The nanobody covers a helical face of HcpC, a protein annotated as a beta-lactamase, from an unclassified Pseudoalteromonas; the sequence used may be only one of its domains. Greasy side chains on this face are interspersed with lysines and arginines, and a glutamate lies toward one side. All structures and binding effects described here were computed from models, and none has been tested at the bench.

Target sequence: MLEQNPELTPETQALIEKAQRGDADAQCNLGLMYINGQGVAQSDEKAVEYYHLAAEQGNALGQCNLGVMYKRGKGVAQSDEKAVKYYQLAAGQGNALGQCNLGVMYERGKGVAQSDESG
Starting nanobody sequence: EVQLQASGGGLVQAGGSLRLSCAASGRSLSLYTTAWFRQAPGKEREFVTAINSNGSSTSYTDSVKGRFTISRDNAKNTVYLEMNSLKPEDTAVYYCATQPDGYFGLSQDENDYDYWGQGTQVTVSS

This is the structural model for those sequences.
């Protein structure tokens, strides 16, 4: 059963329906709305669910955002190693934000060997 | 690694103005959201304002809205905070911080920021 929330604005409901039909950009947008409690009740767990759906479709922003959820332990058990793996997937697609996030992890020695040369 | 240098603080009378700068070295801020936080004596550090990497989105805490303006100059690798109509309540150490774009929007949670500058003191006398 796809999720419905009858108290939503028409715009938010349309976004949810688009995300439920598999639109990866809509899934990322909805994940951000859940993070901020914007248009929906705040929920890190629901944000993770939608970012995971986008990431499974190879959406690089979804992969980056899921990496952040693992880095911060929001809606999932904290894991620098899993954060790095999702950043690597995005970076492997040539996504500049994924490369930037992966660079941060190297510079700070999180889930990887620390590198002074990453800057 | 990103190093941030916050500067421009000082002593100013209420109603006055100051401009803070957050200059970055080591890496370009072109993919980073930059925020200002402040900590008044005896208080927790609080969010003030943030700007995304290309300046298309900004956010302000309610108490500074209309008085403070955040901006960026990516060619100079610097983010600015223009503070007008300063009040004694604005007295604090001001910190700049960055994180890569695309995370929690313009997050107000200090724990979401990866790199921090040393603070610059702003003192507003009545």
């Amino acid at each position: 059963m796809l999720e419905q929330n009858p108290e939503l604005t028409p715009e938010t409901q349309a976004l949810i329906e688009k995300a439920q039909r598999g639109d990866a950009d809509a899934q990322c947008n909805l994940g951000l709305m859940y993070i901020n409690g914007q248009g929906v009740a705040q929920s890190d767990e629901k944000a993770v669910e939608y970012y995971h759906l986008a990431a499974e479709q190879g959406n690089a922003l979804g992969q980056c955002n899921l990496g952040v959820m693992y880095k911060r332990g929001k809606g999932v058990a904290q894991s620098d190693e899993k954060a790095v793996k999702y950043y690597q997937l995005a970076a492997g697609q040539g996504n500049a934000l994924g490369q930037c996030n992966l660079g941060v992890m190297y510079e700070r020695g999180k889930g990887v060997a620390q590198s002074d040369e990453s800057g | 690694e990103v190093q941030l240098q916050a500067s421009g603080g000082g002593l100013v009378q209420a109603g006055g103005s100051l401009r803070l700068s957050c200059a970055a070295s080591g890496r370009s801020l072109s993919l980073y959201t930059t925020a200002w936080f402040r900590q008044a004596p005896g208080k927790e550090r609080e969010f003030v304002t943030a700007i995304n990497s290309n300046g298309s989105s900004t956010s302000y805490t309610d108490s500074v809205k209309g008085r403070f303006t955040i901006s960026r100059d990516n060619a100079k690798n610097t983010v600015y905070l223009e503070m007008n109509s300063l009040k004694p309540e604005d007295t604090a150490v001001y910190y700049c911080a960055t994180q890569p774009d695309g995370y929690f929007g313009l997050s107000q949670d200090e724990n979401d920021y990866d790199y921090w500058g040393q603070g610059t003191q702003v003192t507003v006398s009545s």

Residues are numbered sequentially along each chain, not by an antibody scheme. In the starting model, the long CDR3 of the binder supplied most of the contacts. Its P100 lay against target C100, N101 and V104, its Y103 against V68, and its D109, D112 and D114 paired with target lysines and arginines. From CDR1, binder L31 and Y32 met target C100, while R27 formed a salt bridge with target E107. Each round below was compared with the best design to that point, called the current lead.

## Round 1: Y115→F

The swap of binder Y115, near the end of CDR3, to phenylalanine sharply decreased predicted affinity, and the current lead was kept. Y115 had hydrogen-bonded to target E107. With F115 the model no longer settled on a trustworthy placement, so no new contacts can be read. Phenylalanine keeps the ring but lacks the hydroxyl, and the loss of that polar group probably mattered.

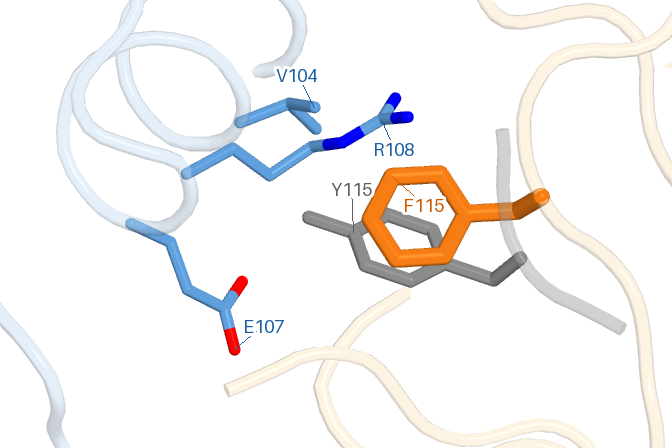
Binder Y115→F, with the old side chain in gray, the new one in orange and target residues V104, E107 and R108 in blue. Each close-up shows one of several predicted models, with close polar atoms joined by dashes; the description keeps to bonds found in a majority of the models.

## Round 2: Y115→D

Aspartate at the same CDR3 position was also a far poorer predicted binder, and the current lead did not change. The hydrogen bond from Y115 to target E107 was again the contact at stake, and again the modeled complex gave no dependable position for the nanobody. A likely reason is charge: D115 would bring a second acid close to E107.

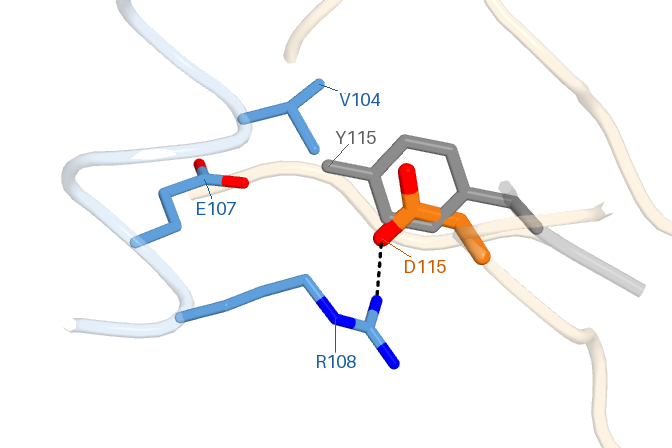
Binder Y115→D beside target residues V104, E107 and R108.

## Round 3: Y103→F

Changing Y103, in the middle of CDR3, to phenylalanine cut predicted affinity heavily, so Y103 stayed. The tyrosine had rested against target V68, a contact that a phenylalanine ring might be expected to keep. Instead, the model lost its reliable placement. The listed contact does not explain so large a drop.

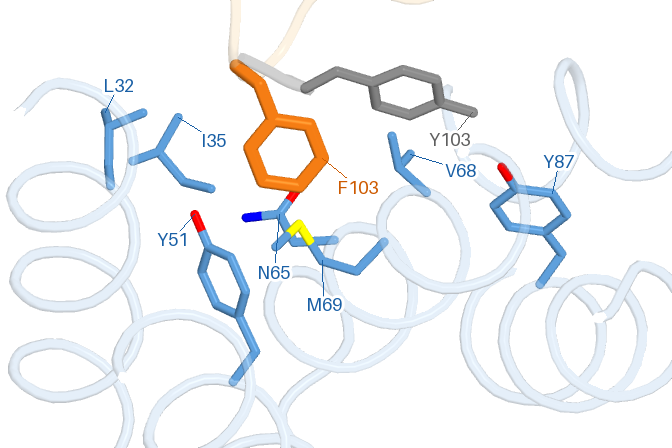
Binder Y103→F among target residues L32, I35, Y51, N65, V68, M69 and Y87.

## Round 4: N54→D, Q99→E and Y103→Q

This round combined one swap in CDR2, N54→D, with two in CDR3, Q99→E and Y103→Q. Predicted affinity increased, and all three were carried forward in a new current lead. E99 formed a salt bridge with target R72, where Q99 had made no steady contact. Q103 gave up the packing on V68 for light contact with target L32 and L61. Residue 54 touched nothing steadily before or after, and binder D112 lost its salt bridge with target K74. The new pairing of opposite charges at E99 may have helped, but the three effects cannot be separated here.

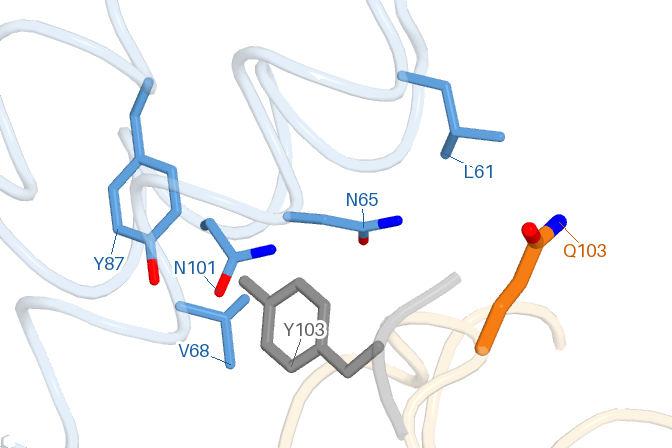
Binder Y103→Q, with target residues L61, N65, V68, Y87 and N101.

## Round 5: D114→G

Glycine in place of D114, late in CDR3, made a poorer predicted binder, and D114 was retained. The aspartate had formed a salt bridge with target K71, packed on V104 and hydrogen-bonded to R108 through its backbone. G114 kept only a slight contact with R108. Binder E99 moved its salt bridge from target R72 to K71 and R108, which evidently did not make up the predicted loss. The missing negative charge is a plausible cause.

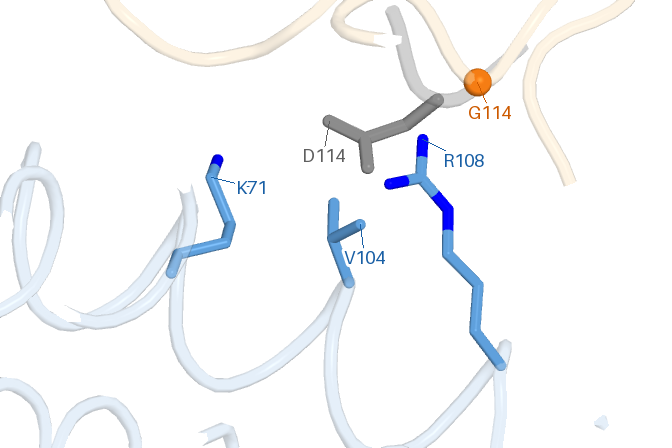
Binder D114→G near target residues K71, V104 and R108.

## Round 6: E99→K, G102→S and Y115→I

Three CDR3 swaps made together, E99→K, G102→S and Y115→I, gave a far poorer predicted binder; none was carried forward. In the current lead, E99 paired with target R72, G102 lightly touched N65 and L97, and Y115 packed on V104 and E107 while hydrogen-bonding to E107. The altered design had no trustworthy modeled placement. K99 would set a positive charge near R72, and I115 cannot form the side-chain hydrogen bond, but the blame cannot be divided among the three.

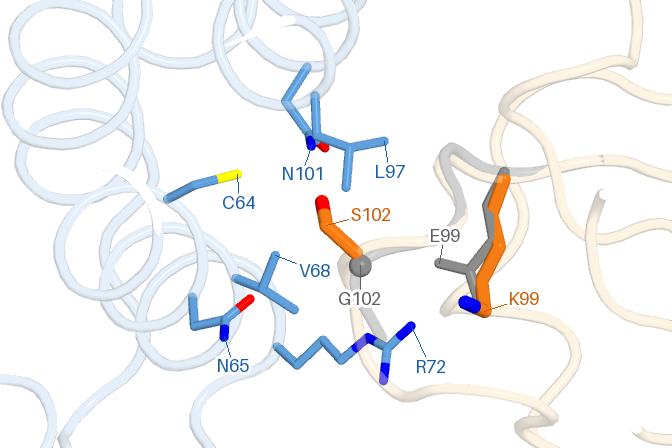
Binder G102→S and E99→K laid onto the earlier design's pose, with target residues C64, N65, V68, R72, L97 and N101.

## Round 7: R27→M

Replacing R27 in CDR1 with methionine led to a steep fall in predicted affinity, so the arginine stayed. R27 had formed a salt bridge with target E107. Methionine is uncharged and cannot replace that pairing, which probably contributed to the loss of a dependable modeled pose.

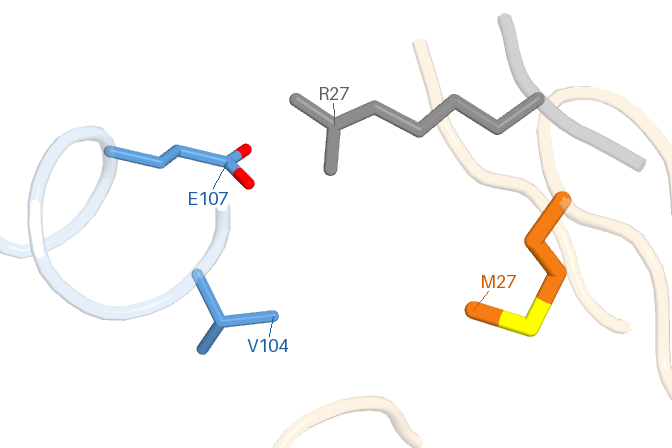
Binder R27→M facing target residues V104 and E107.

## Round 8: Q103→Y

Returning CDR3 position 103 to tyrosine left predicted affinity essentially unchanged, and the current lead kept Q103. Y103 packed on target L61 and L97, more firmly than Q103 had touched L32 and L61, and binder Y115 also gained packing on target R108. These extra contacts brought no clear predicted benefit. The result also suggests that Y103→Q was not the main source of the gain in round 4.

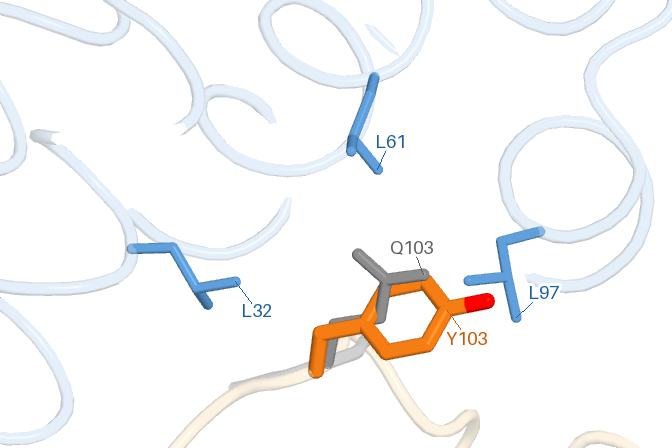
Binder Q103→Y beside target residues L32, L61 and L97.

## Round 9: Q103→R

Arginine at position 103 made little difference to predicted affinity, and Q103 remained in the current lead. Q103 had only brushed target L32 and L61; R103 did much the same, with a light touch on N36 as well. With so little changed at the surface, a flat result is unsurprising.

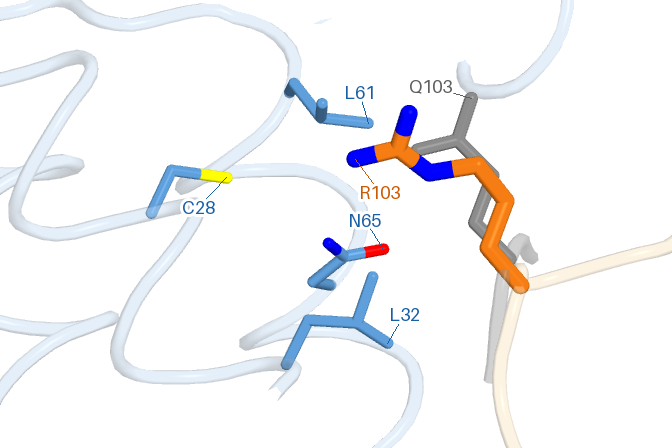
Binder Q103→R with target residues C28, L32, L61 and N65.

## Round 10: E99→D, P100→G and Y115→F

The CDR3 swaps E99→D, P100→G and Y115→F, tried together, sharply lowered predicted affinity, and the current lead stood. They affected the E99 salt bridge with target R72, the packing of P100 on C100, N101 and V104, and the contacts of Y115 with V104 and E107. No reliable placement emerged. Y115→F had done similar predicted damage alone in the starting design, so it may have contributed here, but the shares of the other two remain unknown.

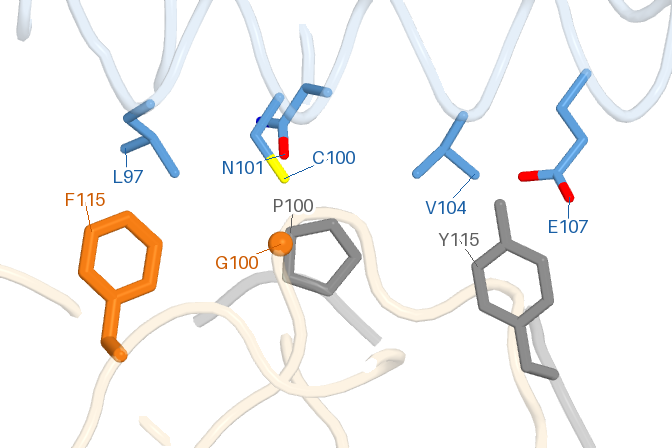
Binder P100→G and Y115→F around target residues L97, C100, N101, V104 and E107.

## Round 11: D112→S, D114→E and Y115→H

Swapping D112→S, D114→E and Y115→H at the end of CDR3 produced a much poorer predicted binder, and all three were dropped. D112 had formed a salt bridge with target R72, D114 had paired with K71, and Y115 had bonded to E107. The model found no position it could support. Serine removes the charge at 112, whereas glutamate keeps it at 114, but the combined result cannot show which swap did the harm.

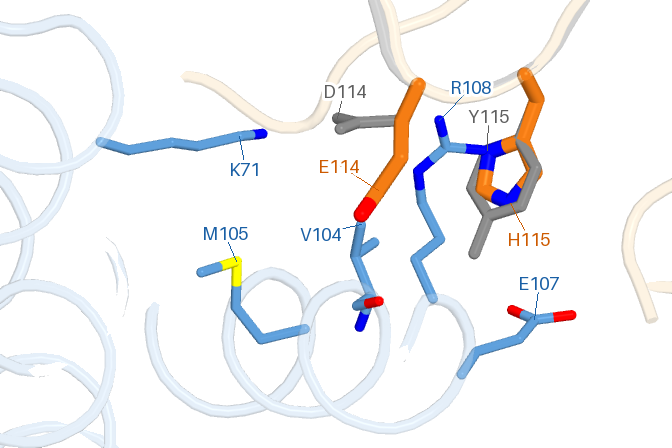
Binder D114→E and Y115→H laid onto the earlier design's pose, with target residues K71, V104, M105, E107 and R108.

## Round 12: D114→Y

With tyrosine at position 114, predicted affinity decreased, and D114 was kept. Y114 packed on target K71, V104 and R108 but lost the salt bridge with K71 and the backbone hydrogen bond to R108. Binder E99 added a salt bridge with K71. The larger side chain made broad contact, so the missing negative charge is the likelier reason for the drop.

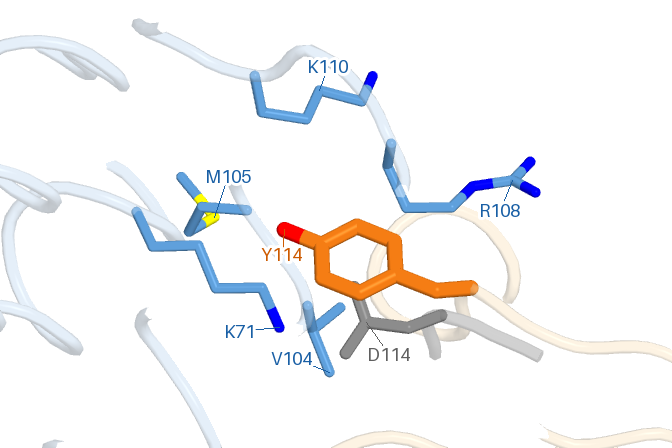
Binder D114→Y near target residues K71, V104, M105, R108 and K110.

## Round 13: E99→D

Shortening E99 to aspartate gave a poorer predicted binder, and the glutamate stayed. D99 kept the salt bridge with target R72 and added one with K71, so the contacts alone would have suggested no loss. They do not explain the result.

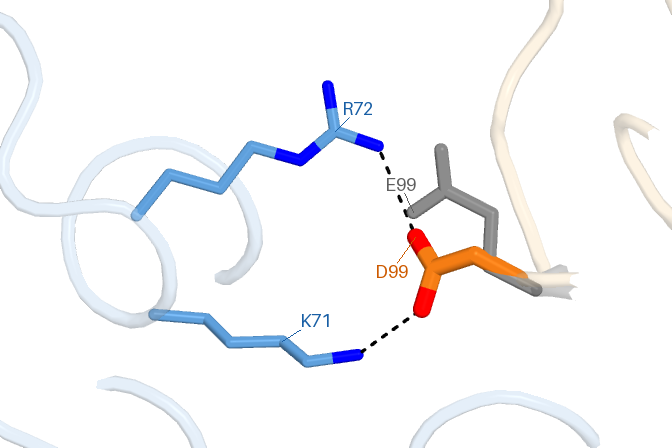
Binder E99→D beside target residues K71 and R72.

## Round 14: Y115→W

Tryptophan at position 115 greatly reduced predicted affinity, and Y115 remained. W115 packed on target E107 and R108, but the hydrogen bond to E107 and the packing on V104 were gone. A bulky aromatic ring alone seems not to replace what tyrosine offered.

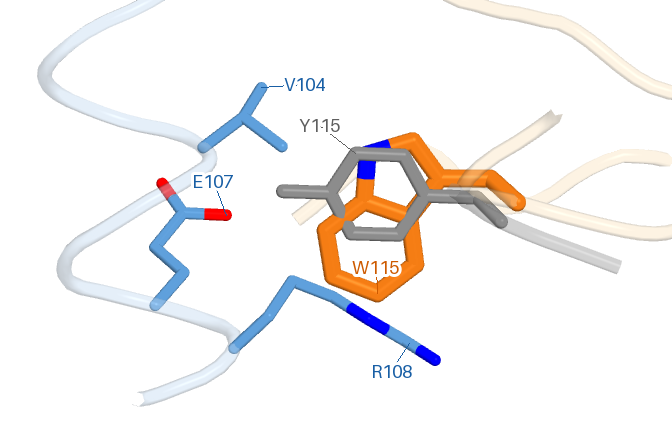
Binder Y115→W with target residues V104, E107 and R108.

## Round 15: Y32→F

In CDR1, Y32→F increased predicted affinity and was carried forward in a new current lead. Y32 had packed on target C100; F32 packed on both C100 and V104, and binder Y115 gained packing on target R108. Losing a polar hydroxyl probably suited this greasy spot.

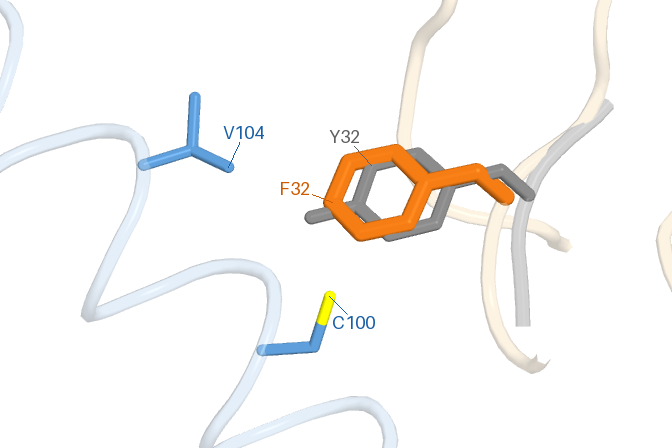
Binder Y32→F against target residues C100 and V104.

## Round 16: G102→T

Threonine in place of G102 in CDR3 made a better predicted binder, and it too was carried forward. G102 had made no steady contact, while T102 packed on target V68. Its neighbor D101 gained packing on target L97. The added side chain probably helped by covering greasy surface that glycine could not reach.

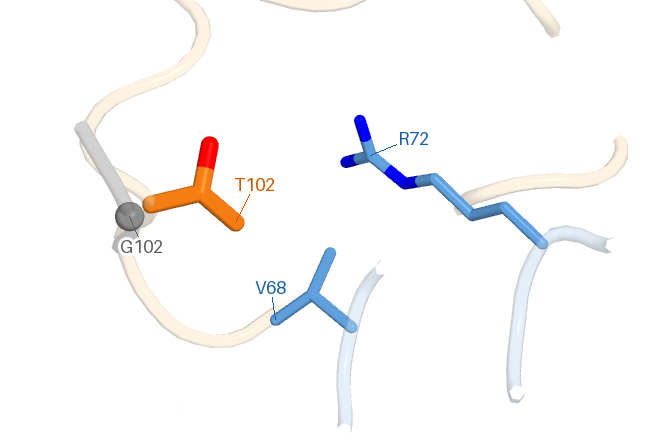
Binder G102→T near target residues V68 and R72.

## The final design

The design from round 16 was the overall best. It carries Y32→F, N54→D, Q99→E, G102→T and Y103→Q, and its predicted affinity is far higher than that of the starting nanobody.

Final nanobody sequence: EVQLQASGGGLVQAGGSLRLSCAASGRSLSLFTTAWFRQAPGKEREFVTAINSDGSSTSYTDSVKGRFTISRDNAKNTVYLEMNSLKPEDTAVYYCATEPDTQFGLSQDENDYDYWGQGTQVTVSS

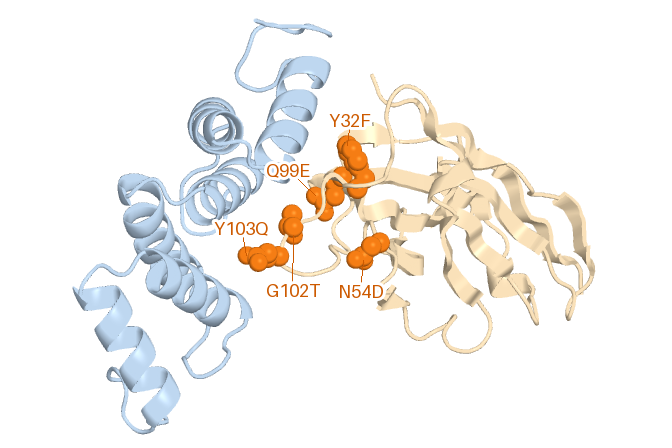
The whole final complex, with the target in pale blue, the binder in pale orange and the side chains that differ from the start as orange spheres.

## What this target wants from a binder

The predictions favor a nanobody that matches both the charges and the greasy patches of this helical face. Near target E107, they favor tyrosine at binder position 115 and a positive charge at 27. Phenylalanine, aspartate and tryptophan each failed badly at 115 in the models, while isoleucine and histidine were tried only alongside other swaps.

Near target K71 and R72, acids are favored: aspartate at 114, where glycine and tyrosine both lowered predicted affinity, and glutamate rather than aspartate at 99. D112 also pairs with R72 in the final model, but it was never tested alone.

Around target C100, V104 and V68, modest greasy contact is favored, from phenylalanine at 32 and threonine at 102. P100 packs here too, though its own contribution was not isolated. F104, never changed, sits among target L32, I35, Y51, N65, V68 and M69, and looks worth keeping.

Position 103 is more forgiving: glutamine, tyrosine and arginine were predicted to be about equal in the improved design, although phenylalanine did badly in the starting one. Above all, the predictions advise against giving up a charge or a polar group that already has a partner on the target merely to gain more packing.